# Editing a minibinder against RNA 2',3'-cyclic phosphodiesterase

The target was RNA 2',3'-cyclic phosphodiesterase from the TACK group.

Target sequence: MLYKNPCIGLGMSFIRSFIAIEIENEATLKNIIELKHELENLELDAKFVENENIHLTIRFLGEVSMNTIEQIREVLNYVANNVKPFEIRIAGLGAFPNINKPRVIWVGIVSGFEKLMEIRRGIDLEIVKKGLRDVQKDQHEFSPHITIARLKSYKNVEKLKRYFLMYENYEFGFSEVTQIKLKKSILTPRGPIYSDIYVARLQKPS

Starting binder: RLSPAVERILAKMRAALASGRPPRDVSQEEFDEAWDAIAEGDESSEEVKELVVNYGEYYEDDGYYFAQVQ

Predicted structure:
């Protein structure tokens, strides 16, 4: 039997993907999860992030071809080899676009920001250099954050006000960043399902 | 009920998600208008709320449509 249209595999298979780090420190992650569970009791009209899905997005790629996926593996290897493991400090509760009209509820990054920006710039530079035109164009400045819920309406959002106030500067903890991941995302009515496409380890200290 | 302008935006979102690789043809202003309509109304069905949130989430985790306000 003939190869059925060999070009189908080159341009017909797209993967919704993003580049992220995860919270490797279990105590810090537990503190974030404990707050999320308190918010789950407020009867908000919201989709809460599953505990296993909690992450910090470095760069959303959108739906990209398999060729772009392979090129992104090379990008991540290159970028990761030029950055040593570092710590991030996770603190504060906030919202996009703001706490008065919340759409997304997040916890913030207050230390390690410069290394995250360095990684993001390195990735963006390599995407341009490799001519990866199917990567979704970014319309925002990079704003490191960790999403814990997405609202579907303003039902009961007045109950968030005390939490935004109480947790404005609350310290969830530190987490070491040792790796950068390329993630696949499949959206479902019950929320996204993530899986790892590739894991790039940061430069080991000698 | 929802305005005719919002209904047109919702129709674009439905068509995009049904295509299997949705075109990004909803502007930020259109998204904000649809979001505001569902967020303040008790009358929006769960399906409509899910549609708007799923459309926005499809293009990025939360940095694109959700972060902007007009």
């Amino acid at each position: 039997m003939l190869y059925k249209n060999p070009c189908i595999g080159l341009g017909m298979s797209f993967i919704r993907s993003f580049i992220a780090i995860e919270i490797e420190n279990e105590a810090t992650l537990k503190n974030i999860i404990e707050l999320k569970h308190e918010l789950e009791n407020l009867e908000l009209d919201a989709k809460f992030v599953e505990n296993e899905n909690i992450h910090l997005t470095i760069r959303f790629l959108g739906e990209v071809s398999m060729n772009t996926i392979e090129q992104i593996r090379e990008v991540l290897n290159y970028v990761a080899n030029n950055v040593k493991p570092f710590e991030i400090r996770i603190a504060g509760l906030g919202a996009f676009p703001n706490i008065n009209k919340p759409r997304v509820i997040w916890v913030g990054i207050v230390s390690g920001f410069e290394k995250l920006m360095e990684i993001r710039r390195g990735i963006d530079l390599e995407i341009v250099k490799k001519g990866l035109r199917d990567v979704q164009k970014d319309q925002h400045e990079f704003s490191p954050h960790i999403t814990i819920a997405r609202l579907k309406s303003y039902k009961n959002v007045e109950k968030l006000k005390r939490y935004f106030l109480m947790y404005e500067n609350y310290e969830f903890g530190f987490s070491e960043v040792t790796q950068i991941k390329l993630k696949k995302s499949i959206l479902t009515p019950r929320g996204p399902i993530y899986s790892d496409i590739y894991v790039a380890r940061l430069q080991k200290p000698s | 009920r929802l305005s005719p302008a919002v209904e047109r935006i919702l129709a674009k979102m439905r068509a995009a998600l049904a295509s299997g690789r949705p075109p990004r043809d909803v502007s930020q202003e259109e998204f904000d208008e649809a979001w505001d309509a569902i967020a303040e109304g008790d009358e929006s069905s769960e399906e409509v709320k899910e549609l708007v949130v799923n459309y926005g989430e499809y293009y990025e985790d939360d940095g694109y449509y959700f972060a902007q306000v007009q």

All structures and binding outcomes here were predicted, not measured.

## Design 1: E50P

The E50P edit loosened the binder's predicted grip. Binder Glu50, in helix 3, had formed a salt bridge with target Lys152, whereas proline made no steady contact. Binder Glu46 also lost its bridge to that lysine, although binder Asp36 gained bridges elsewhere. Both the missing charge and proline's tendency to disrupt helices may have contributed. The starting binder remained the template, the best design so far.

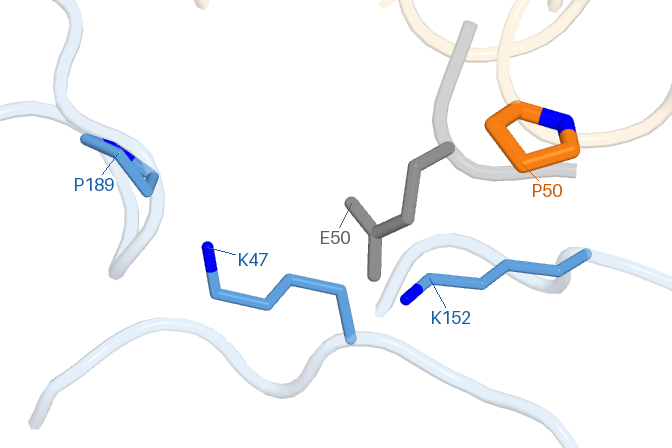
E50P near target Lys47, Lys152 and Pro189, with the old side chain gray, the new one orange and target residues blue. Dashes in these pictures mark polar contacts in a single prediction; the discussion ignores those that don't recur across predictions.

## Design 2: K49D

The K49D variant was predicted to bind far less tightly than the template. Binder Lys49, in helix 3, had paired with target Asp45 and rested against target Lys152. The variant could not be placed reliably, so repulsion between the two aspartates was only a plausible explanation.

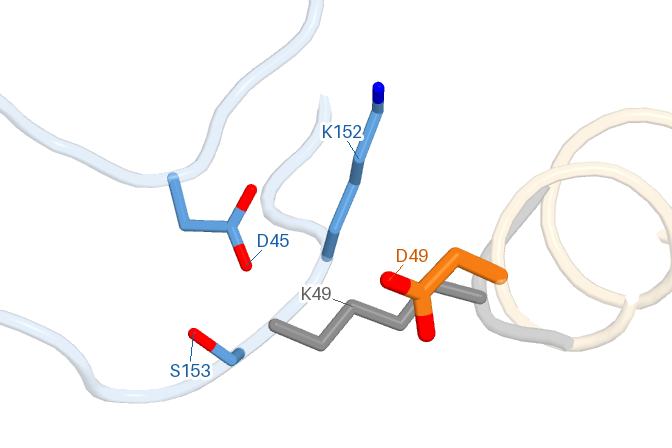
K49D near target Asp45, Lys152 and Ser153.

## Design 3: K49F

With K49F, the modelled binder came out far looser than the template, again without a dependable pose. Phenylalanine offered bulk but no charge to pair with target Asp45. That both an acid and an aromatic fared badly suggested that lysine's positive charge mattered.

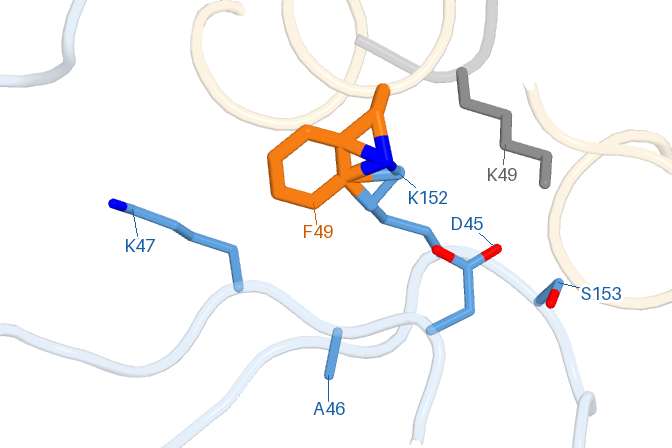
K49F near target Asp45, Lys47 and Lys152.

## Design 4: E60R

Versus the template, E60R was predicted to bind about equally well. Binder Glu60, in the loop following helix 3, had sat near the like charge of target Asp138. Arginine removed that pairing but only grazed target Phe60, Gln136 and Gln139. The binder shifted, with gains and losses elsewhere that may have cancelled, and the edit was not kept.

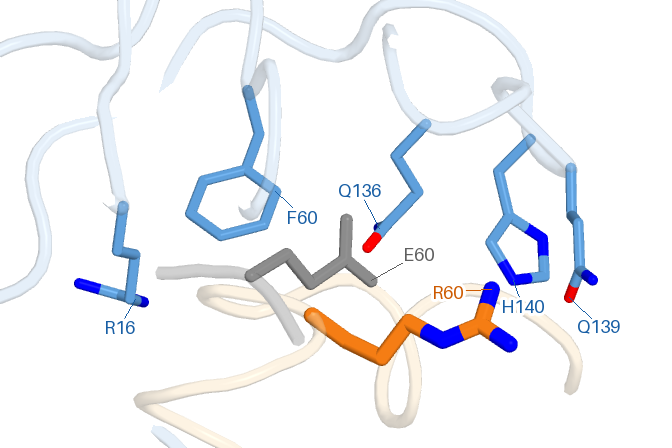
E60R near target Phe60, Gln136 and Gln139.

## Design 5: Y64A

Introducing Y64A improved predicted binding. Binder Tyr64, in the same loop, had hydrogen-bonded to target Gln139 and lain against it and target His140. Alanine merely brushed His140. Losing contacts did not explain the gain, though a smaller residue may have let the loop settle more easily. This design became the template.

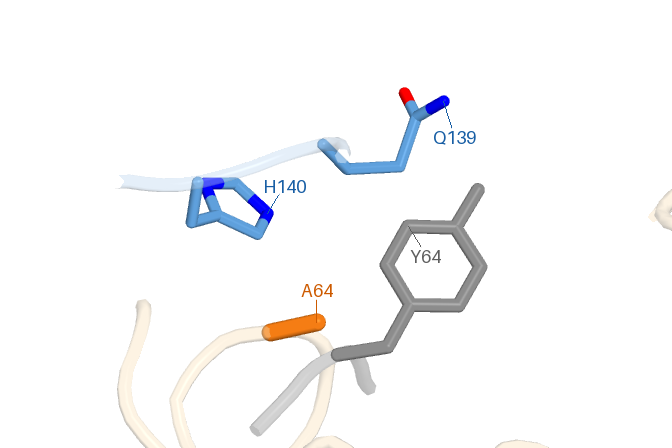
Y64A near target Gln139 and His140.

## Design 6: D61Q

Per the model, D61Q probably lowered affinity sharply. Binder Asp61, a loop residue rich in polar contacts at the start, had no steady partner in this template. Glutamine leaned on target Phe60, but the binder shifted, and its Glu57 and Tyr58 lost their backbone hydrogen bonds to target Arg16. Aspartate may therefore have helped shape the loop.

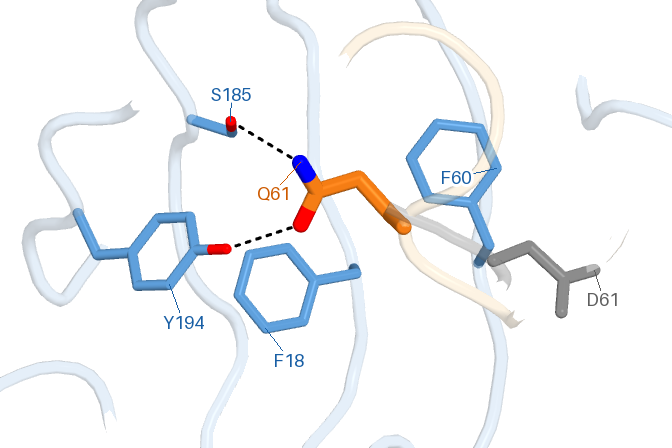
D61Q near target Phe18, Phe60 and Tyr194, with the old binder laid onto the new pose.

## Design 7: D62N

Altering the binder by D62N greatly loosened its computed grip. In the loop, binder Asp62 had formed a salt bridge with target Arg150, hydrogen-bonded to target Thr147 and touched target Phe96 and Val104. Asparagine, similar in size but neutral, held none of these contacts, which pointed to the charge as the anchor.

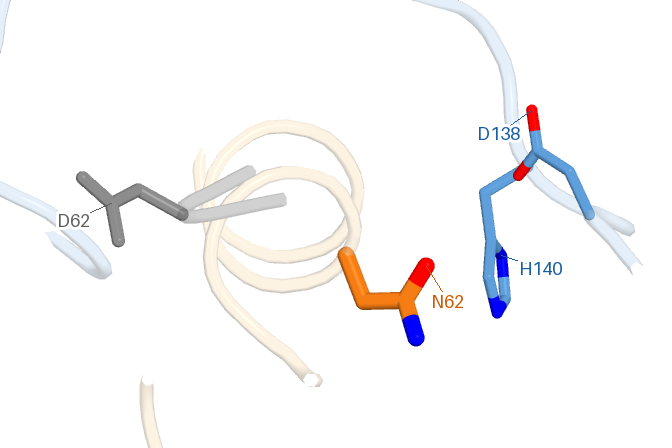
D62N near target Asp138 and His140, with the old binder laid onto the new pose.

## Design 8: Y65N

The modelled complex with Y65N was less tight than the template's. Binder Tyr65, also in the loop, had made a backbone hydrogen bond to target Arg103. Asparagine bonded to target His140 instead, and binder Val69 lost contact with target Pro97. The tyrosine side chain may have mattered by positioning the backbone.

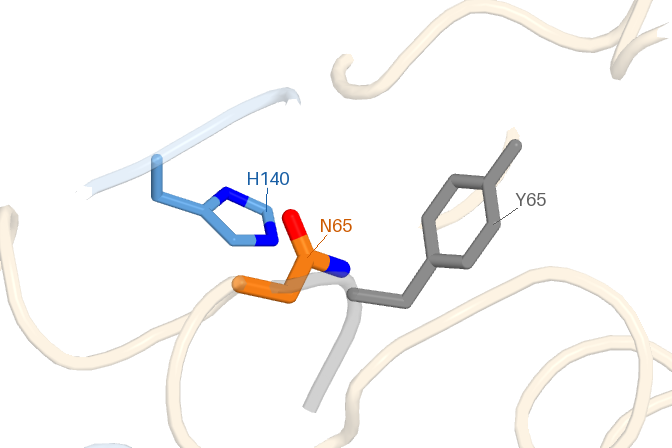
Y65N near target His140, with the old binder laid onto the new pose.

## Design 9: E60W

E60W gave a binder predicted to be far looser than the template. Binder Glu60 had rested on target Phe60 in this template, but the variant had no trustworthy placement. Since long, flexible arginine had been tolerated in the starting binder, tryptophan's rigid bulk seemed a likelier cause than the lost charge.

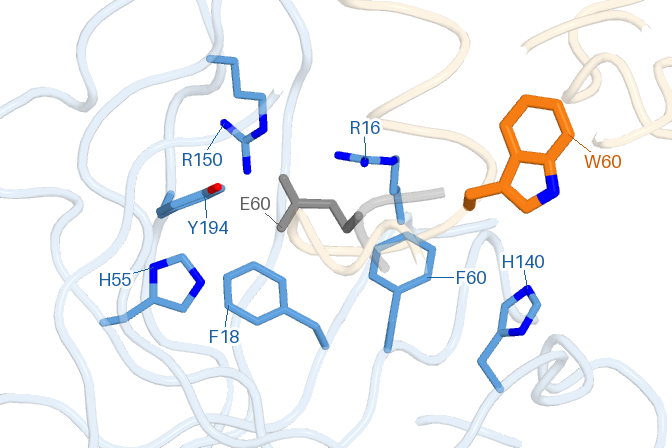
E60W near target Arg16, Phe60 and Arg150, with the variant laid onto the earlier design's pose.

## Design 10: V69M

Compared with the template, V69M was expected to bind better. Near the binder's C-terminus, both Val69 and its replacement lay against target Pro97, while binder Glu60 gained a salt bridge with target Arg150. The longer, more flexible methionine may have kept this nonpolar contact while letting the loop adjust. Y64A+V69M became the template.

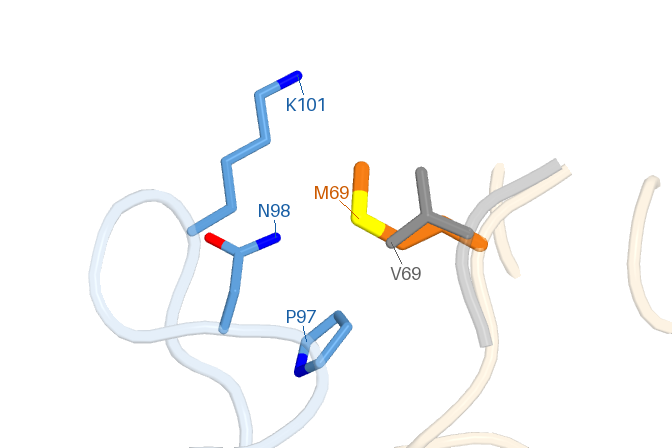
V69M near target Pro97, Asn98 and Lys101.

## Design 11: D62N

When D62N was introduced into this template, predicted binding weakened greatly. Binder Asp62 had hydrogen-bonded to target His145 and Thr147 and paired with target Arg150. Asparagine only skimmed other target residues, including Phe60 and Asp138, and the pose shifted. A large loss in both backgrounds strengthened the case for a negative charge here.

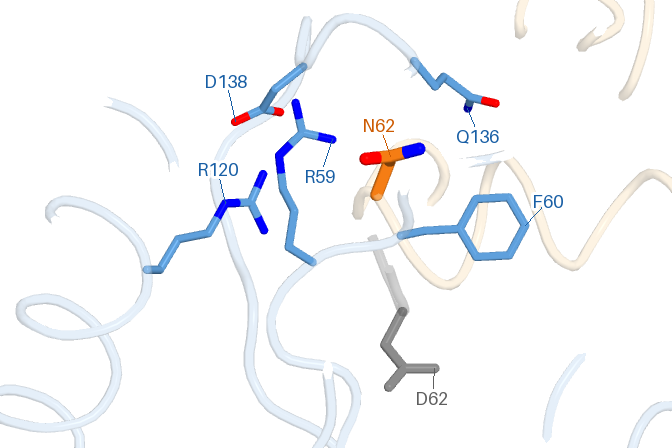
D62N near target Arg59, Phe60, Gln136 and Asp138, with the old binder laid onto the new pose.

## Design 12: Y65N

According to the model, Y65N probably cut affinity steeply in this template. The backbone bond from binder Tyr65 to target Arg103 vanished again, and this time asparagine scarcely reached target His140. The lack of replacement hydrogen bonds might explain the larger penalty.

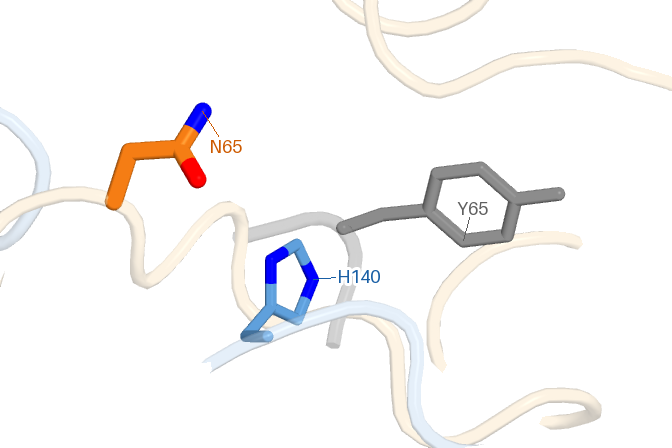
Y65N beside target His140, with the old binder superimposed on the new pose.

## Design 13: Q68K

The Q68K edit loosened the modelled grip. In the loop, binder Gln68 had hydrogen-bonded to target His140 and, through its backbone, to target Arg103. Lysine still touched His140 but made neither bond, and binder Glu60 lost its bridge to target Arg150. A neutral amide seemed to suit this rather basic surface better than a positive charge.

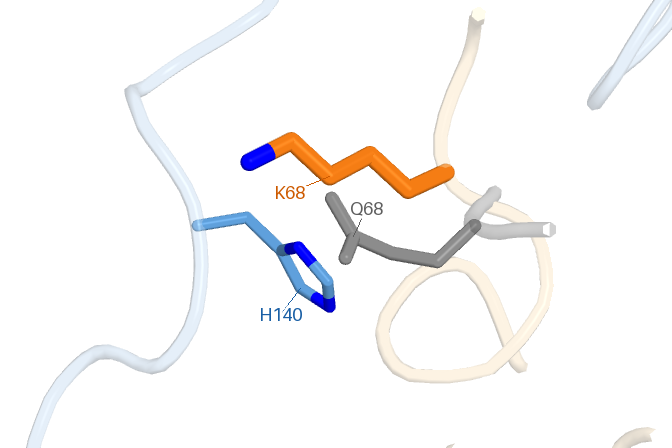
Q68K near target His140.

## Design 14: D61Q

The D61Q variant was predicted to bind less tightly than the template. Binder Asp61 had rested on target Phe60 here, and glutamine reached target Thr57 as well. However, the pose shifted and, despite new salt bridges, backbone hydrogen bonds were lost from binder Ala39 to target Tyr154 and from binder Glu57 to target Arg16. Extra local contact apparently did not repay that rearrangement.

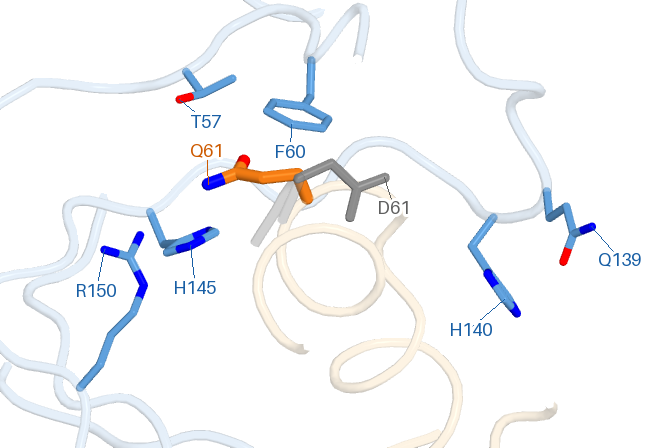
D61Q near target Thr57, Phe60 and Arg150.

## Design 15: I38D

With I38D, computed binding was far weaker than the template's. Binder Ile38, in helix 2, had only grazed target Lys152 and Ser153, and the variant could not be positioned with confidence. Such slight contacts did not explain the loss; a charge in place of a hydrophobic residue may have disturbed the binder's own fold.

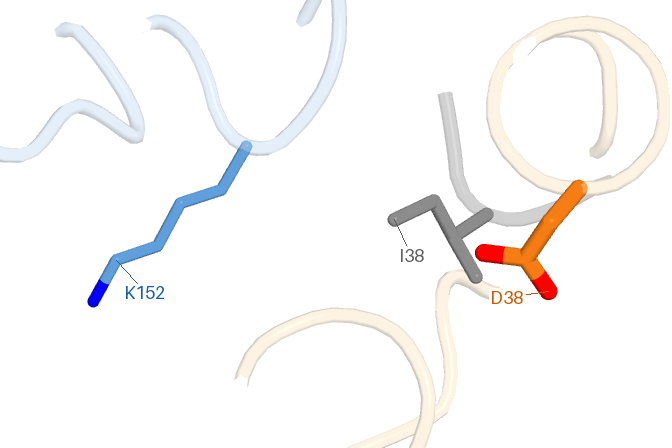
I38D near target Lys152.

## The final design

The best design overall was Y64A+V69M, which had a confidently modelled interface and was predicted to bind better than the starting binder.

Final sequence: RLSPAVERILAKMRAALASGRPPRDVSQEEFDEAWDAIAEGDESSEEVKELVVNYGEYYEDDGAYFAQMQ

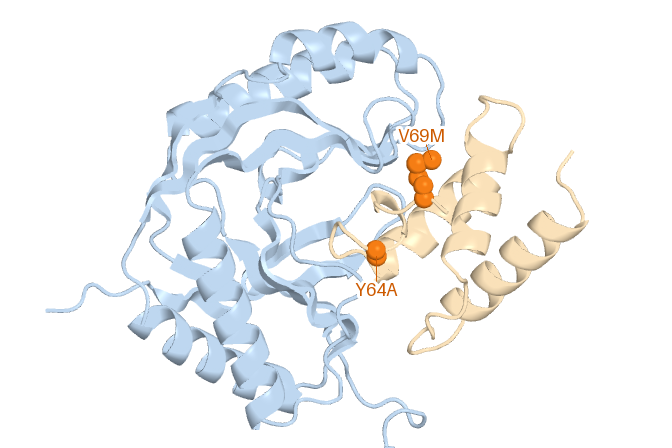
The whole final complex, with the target pale blue, the binder pale orange and the Y64A+V69M side chains as orange spheres.

## What this target wants from a binder

The predictions favored matched charges: binder Asp62 against target Arg150, supported by hydrogen bonds to target His145 and Thr147; binder Lys49 against target Asp45; and binder Glu50 against target Lys152. Binder Trp35, Ala39, Glu57, Tyr58 and Phe66 also carried the modelled interface, but were never edited.

In the binder's loop, the predictions preferred aspartate to glutamine at 61, a small residue at 64 and flexible, nonpolar methionine at 69. They also favored keeping binder Tyr65 and Gln68, whose backbones bonded to target Arg103.

They argued against neutralizing binder Asp62, and against aspartate at binder position 38, an acid or aromatic at 49, proline at 50, tryptophan at 60, asparagine at 65 and lysine at 68.